# Side-chain swaps in a nanobody directed at TusB

The target was the sulfurtransferase complex subunit TusB of Marinagarivorans algicola: MTLHIVSQNNPFVLKNCLAVAGPNDALVFINDGVYALATHAALVKRPLTYALAHDITTRGLTLNHLIEPLSYSQFVALSCQYNPVQSWY

The starting nanobody, numbered sequentially rather than by an antibody scheme, was: QVQLQESGGGLVQPGGSLRLSCTASESISSIFSMGWYRQISGKERELVARIISGSRPDDYSDSVKGRFTITRDNTKNTVYLQMNSLKRGDTAVYYCNALWFRDGRFEPIWGQGTQVTVSS

Co-folded model of the target and the binder:
Amino acid sequence: MTLHIVSQNNPFVLKNCLAVAGPNDALVFINDGVYALATHAALVKRPLTYALAHDITTRGLTLNHLIEPLSYSQFVALSCQYNPVQSWY
Amino acid sequence: QVQLQESGGGLVQPGGSLRLSCTASESISSIFSMGWYRQISGKERELVARIISGSRPDDYSDSVKGRFTITRDNTKNTVYLQMNSLKRGDTAVYYCNALWFRDGRFEPIWGQGTQVTVSS
């Protein structure tokens, strides 16, 4: 089971990530990647989809329609549960 | 081993109502998130509604906002999905999902699914 870390708002990077993500894989959006959640409605409907709360808050995004927001310690915990961890930047 | 027991699905006419229940075999008072996903035949599971820990508002997909309401009863370890003004497009298998964060780990659990059919 793979954790996919999406750190940029690039539709081609996101498309490639979603093409390889299995149903039991997790996605986490960090940094500028969190902007993708505001523009891709299907993405926020996917299970096991997370975002770093700090990155959402500092960019002024609204959490009430988006994914389960994580603290930094929860993000670290999530990354320890998956093997491999795949970065998308 | 945590289990989720779903009930309340069935056949209903357009405009009708159903209430889904999902009961956990453990306390949900400290749940990280708990709610409902649905799978329309031939498609991936998608969020319907969920309760998130803390003071955050309940999360609804745009397609169900104003029609569906999620609530919880911690004394019964149960969440409910009240589905009003049902449309043919709401026909799907509805899965309960519960997510705990405990002992430094995320623990996702899925229910078996319950069929909701909206048809005349």

All structures and changes in binding described here were computed, not measured in the laboratory.

1. The first swap was R105H in the binder's CDR3, where arginine rested against Q81 on a target helix. The predicted effect was negative, and the starting sequence remained the working design. The complex could not be modelled reliably, perhaps because the shorter histidine lacked the reach to cover Q81.

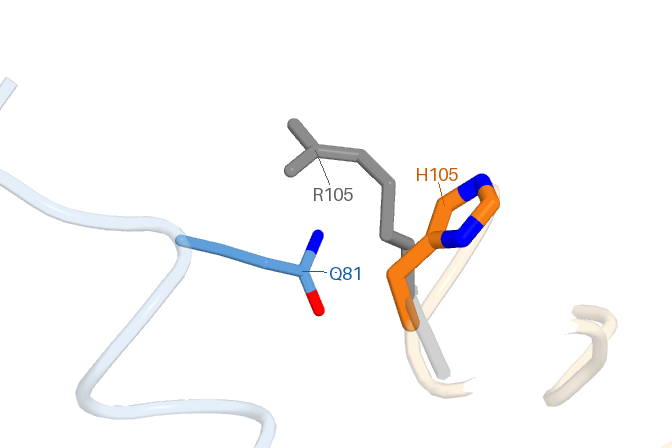
R105H is shown near Q81, with the old side chain gray, the new one orange and target residues blue. Throughout, dashed lines are the polar contacts of just the one model drawn; the discussion ignores those that don't recur across predictions.

2. G104N added a side chain to a CDR3 glycine that grazed target A77. With a positive predicted effect, this became the working design. The asparagine only brushed target S73 and A77, but binder F106 now met target Y50, and hydrogen bonds from binder S33 and R50 gave way to others from R56 and D59. The benefit may have come indirectly, through a change in loop shape.

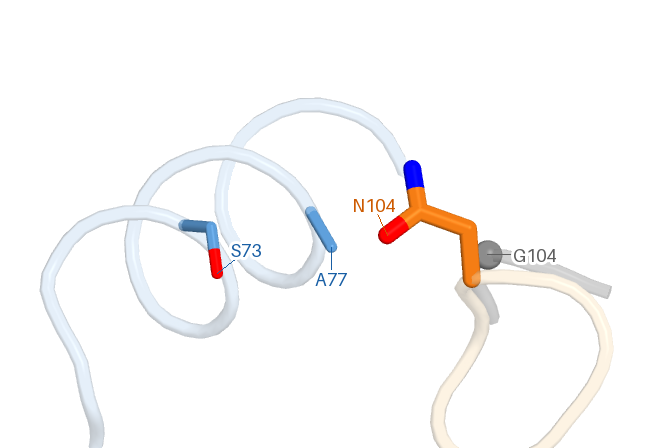
G104N is shown with target S73 and A77.

3. D59P/F106G replaced a CDR2 aspartate hydrogen-bonded to target H65 and a CDR3 phenylalanine lying against target Y50, L70, Q74 and L78. The predicted effect was strongly negative, and the pair was dropped. No dependable binding mode emerged. Glycine cannot cover a largely hydrophobic patch and proline lacks the carboxylate, so either swap could have been responsible.

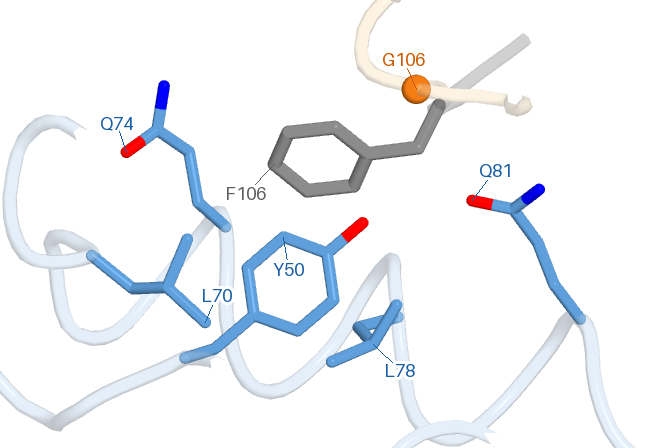
F106G is overlaid on the earlier pose, with target Y50, L70, Q74, L78 and Q81.

4. In F32L/G54R, the outgoing CDR1 phenylalanine touched target I67 and E68, while the CDR2 glycine skimmed E68. The pair had a positive predicted effect and entered the working design. L32 retained the E68 contact, R54 found no stable partner, and binder S33 and L99 settled against target I67. The smaller leucine may have let its neighbors approach, though neither swap was tested alone.

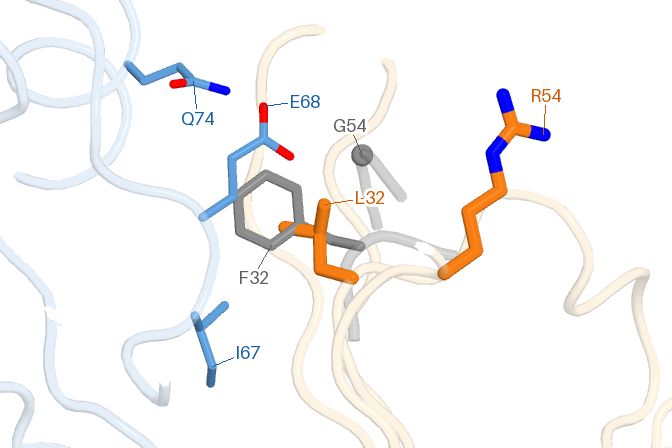
F32L and G54R are shown with target I67, E68 and Q74.

5. R105T put a threonine in place of the CDR3 arginine lying on target Q81. The predicted effect was sharply negative, so arginine stayed. The placement of the binder became uncertain, plausibly because a short, branched side chain could not span the distance to the helix.

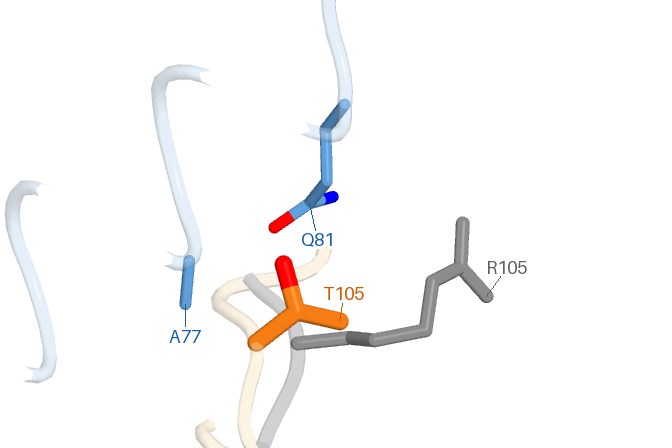
R105T is overlaid on the earlier pose, with target A77 and Q81.

6. R56L exchanged a CDR2 arginine that hydrogen-bonded to the backbone of target L66 and leaned on P69. This swap was rejected for its large negative predicted effect. Leucine made only a glancing contact with target L63, and the binder shifted, losing contacts with target K45, I67 and E68. A side chain unable to donate a hydrogen bond probably left this target loop poorly anchored.

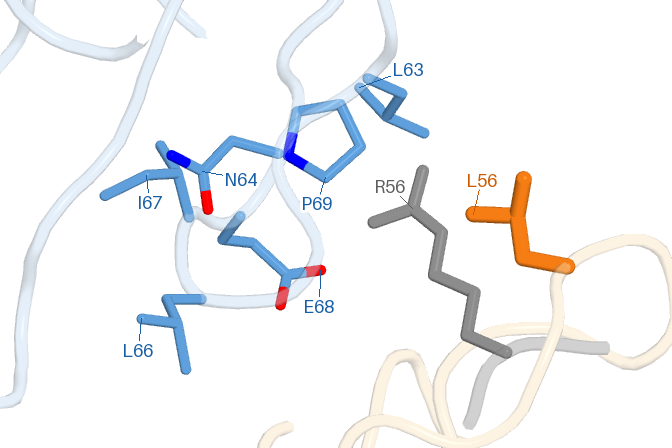
R56L is shown with target L63, N64 and L66 through P69.

7. F101R replaced the CDR3 ring that sat against target Q74. Its predicted effect was strongly negative, and phenylalanine was kept. No trustworthy complex was obtained. A flexible, charged chain was presumably a poor substitute for an aromatic ring, which may also have supported the loop.

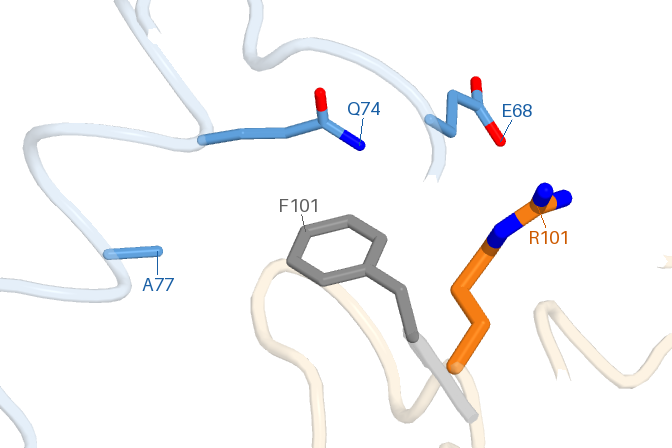
F101R is overlaid on the earlier pose, with target E68, Q74 and A77.

8. N104R lengthened the CDR3 residue that lightly touched target A77. The working design was retained, as the predicted effect was heavily negative. Arginine brushed A77 much as asparagine had, yet binder S33 and L99 left target I67, and R56 lost its bond to target L66. The local contacts did not explain these distant losses.

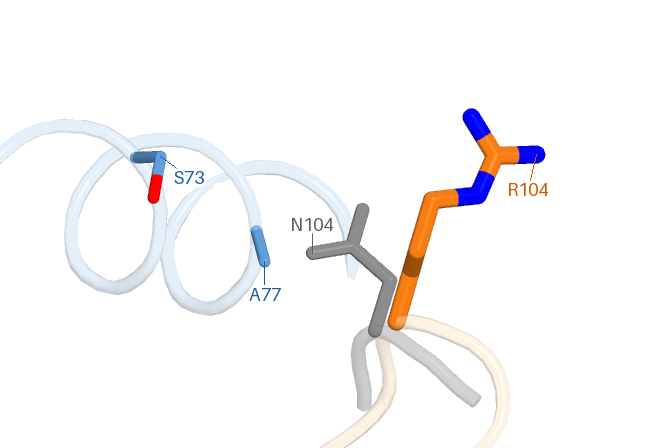
N104R is shown with target S73 and A77.

9. R56Q/N104L/R105H altered the CDR2 residue holding target L66 and P69, along with the CDR3 residues beside target A77 and Q81. A large negative predicted effect ruled the combination out. The model gave no reliable arrangement. All three positions had been sensitive to single swaps, so the loss could not be assigned to one.

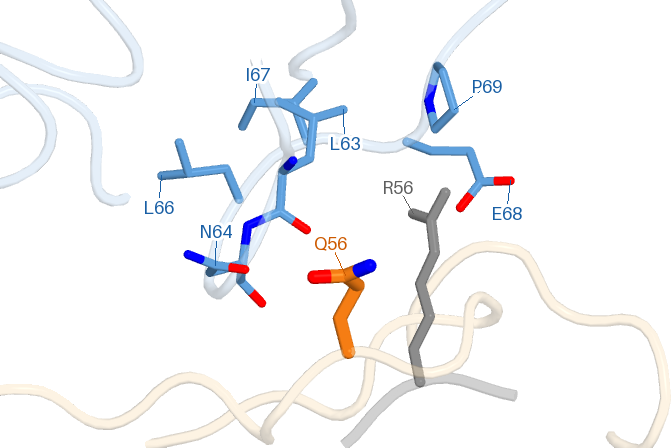
R56Q is shown with target L63, N64 and L66 through P69.

10. L32A/S33G/D59H changed the CDR1 residues touching target E68 and I67, and the aspartate lying against target K45 and H65. The predicted effect was again strongly negative, and none was kept. The binding mode was left unresolved. Trimming CDR1 probably removed contact surface, while histidine gave up a negative charge near the target lysine; their shares were unknown.

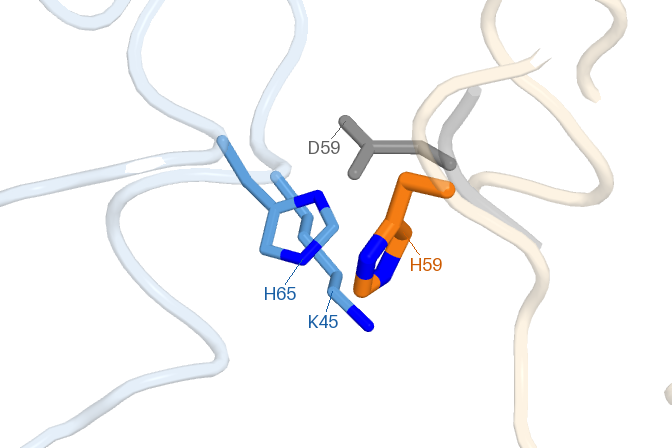
D59H is overlaid on the earlier pose, with target K45 and H65.

11. R50D/N97W/N104W replaced a CDR2 arginine that hydrogen-bonded to the target backbone at V44, R46 and H65 and lay against K45 and I67. In CDR3, N97 had no lasting partner and N104 grazed target A77. The design was discarded with a strongly negative predicted effect. W97 reached target P47 and L48, and W104 met S73, but D50 bonded only to H65. The added contacts perhaps could not repay the loss of arginine, which, unlike aspartate, can donate hydrogen bonds to backbone carbonyls.

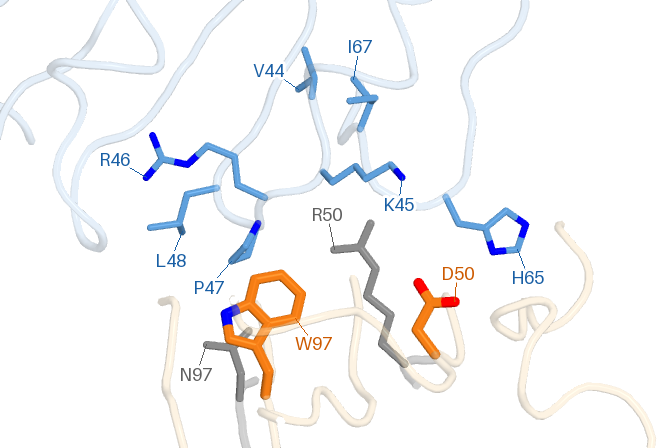
R50D and N97W are shown with target V44 through L48, H65 and I67.

12. D58T/D59E/R105E changed a CDR2 aspartate at the edge of target H65, its neighbor contacting K45 and H65, and the CDR3 arginine on target Q81. The predicted effect was very negative, leaving the working design unchanged. No convincing complex formed in the model. Glutamate preserved the charge at 59 but altered its reach, and reversed the charge at 105; any of the swaps might have mattered.

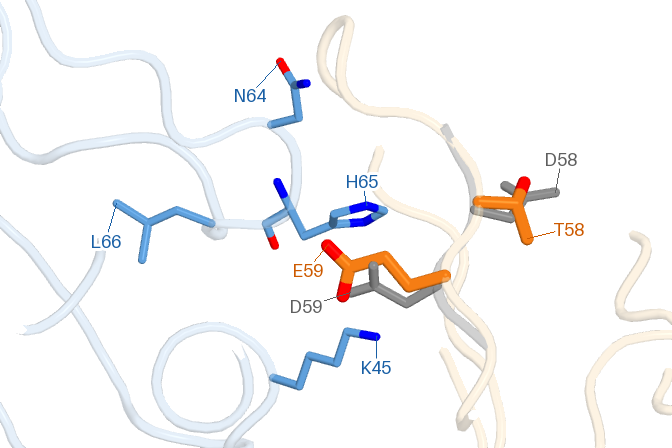
D59E and D58T are overlaid on the earlier pose, with target K45, N64, H65 and L66.

13. R50Y changed only the CDR2 arginine bonded to the backbone of target V44, R46 and H65. Alone, it had a large negative predicted effect and was set aside. The binder could not be placed with confidence. A rigid ring with one hydroxyl probably could not reproduce the spread of hydrogen bonds from a guanidinium group.

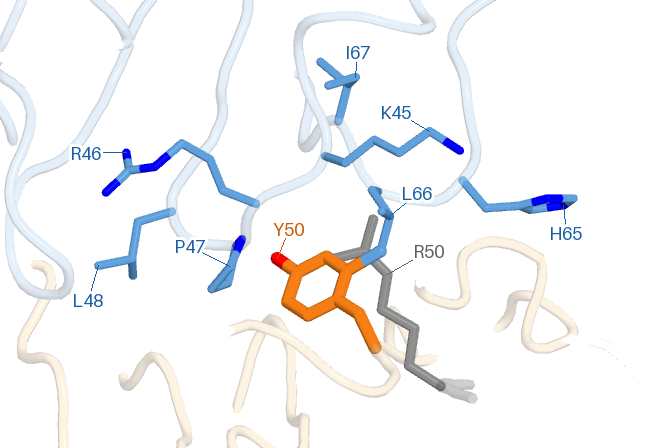
R50Y is shown with target K45 through L48 and H65 through I67.

14. R105K/F106Y made conservative swaps at the CDR3 residues covering target Q81 and the patch of Y50, L70, Q74 and L78. The predicted effect was strongly negative, and both original residues stayed. The modelled complex was unreliable. Lysine lacks arginine's flat end, and tyrosine may have pushed a hydroxyl into a nonpolar site, but the two explanations could not be separated.

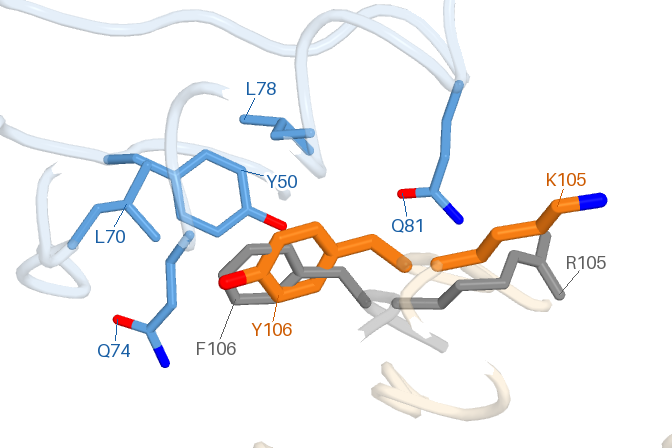
F106Y and R105K are shown with target Y50, L70, Q74, L78 and Q81.

15. P57E/F101Y/D103R replaced a CDR2 proline against target H65, the CDR3 ring on target Q74, and a CDR3 aspartate with no regular target contact. Together they had a positive predicted effect and became the working design. Y101 stayed on Q74, whereas E57 and R103 made no persistent contacts. Binder R54 met target P69 and took over the L66 backbone bond from R56, and framework E44 formed a salt bridge with target R46. The gain may have come from this rearrangement, but no one swap could be credited.

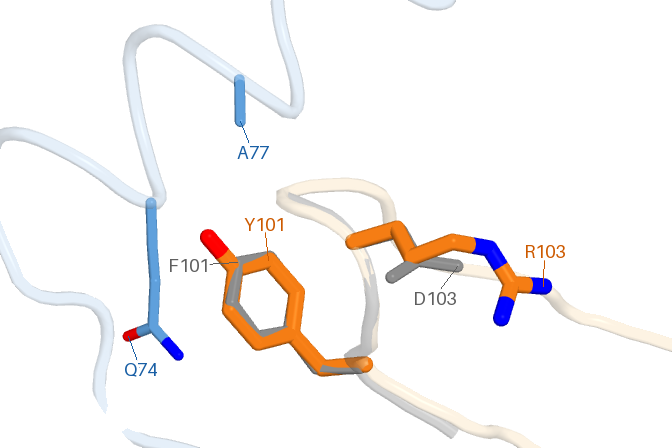
F101Y and D103R are shown with target Q74 and A77.

16. R105Y placed an aromatic ring where CDR3 arginine met target Q81. The predicted effect was about neutral, and arginine was retained. Tyrosine kept the Q81 contact, although the salt bridge to target R46 and the contact of binder L99 with target I67 disappeared. Length and a flat surface therefore seemed more important than charge, at least in this background.

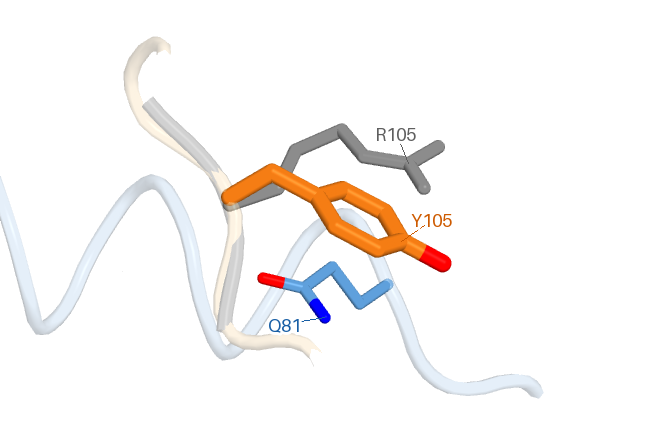
R105Y is shown with target Q81.

The best design overall was design 15, carrying F32L/G54R/P57E/F101Y/D103R/G104N. Its interface was modelled confidently, and its predicted binding was far better than at the start.

Its sequence was: QVQLQESGGGLVQPGGSLRLSCTASESISSILSMGWYRQISGKERELVARIISRSREDDYSDSVKGRFTITRDNTKNTVYLQMNSLKRGDTAVYYCNALWYRRNRFEPIWGQGTQVTVSS

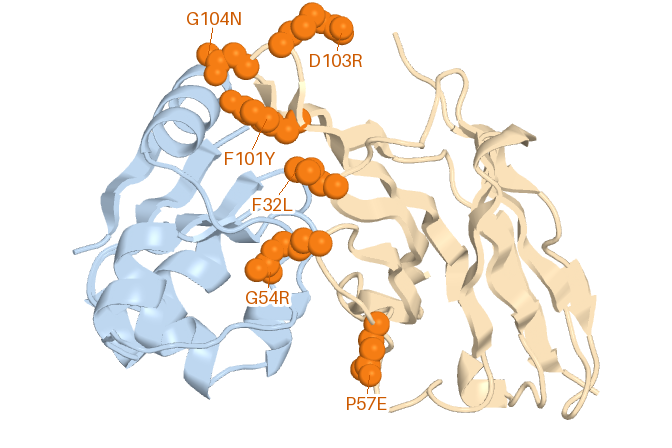
The final complex is shown with the target pale blue, the binder pale orange and the changed side chains as orange spheres.

Along the target's loop and nearby helix end, the predictions favored arginine at binder position 50, bonding to the backbone of target V44 and H65, and aspartate at 59, pairing with target K45 and H65. They also favored a CDR2 arginine reaching the backbone of target L66, first R56 and later R54. Binder L32, S33, I52 and L99 covered target I67 and E68, while framework Y37 and W110 rested on target P47 and E44 paired with target R46.

In CDR3, the predictions favored phenylalanine at 106 against target Y50, L70, Q74 and L78, an aromatic ring at 101 against Q74, a long, flat-ended residue at 105 against Q81, and asparagine at 104. They disfavored tyrosine at 50, leucine at 56, arginine at 101 or 104, and short side chains at 105. Every design that altered D59 or F106 also fared poorly, although those swaps were never tested alone.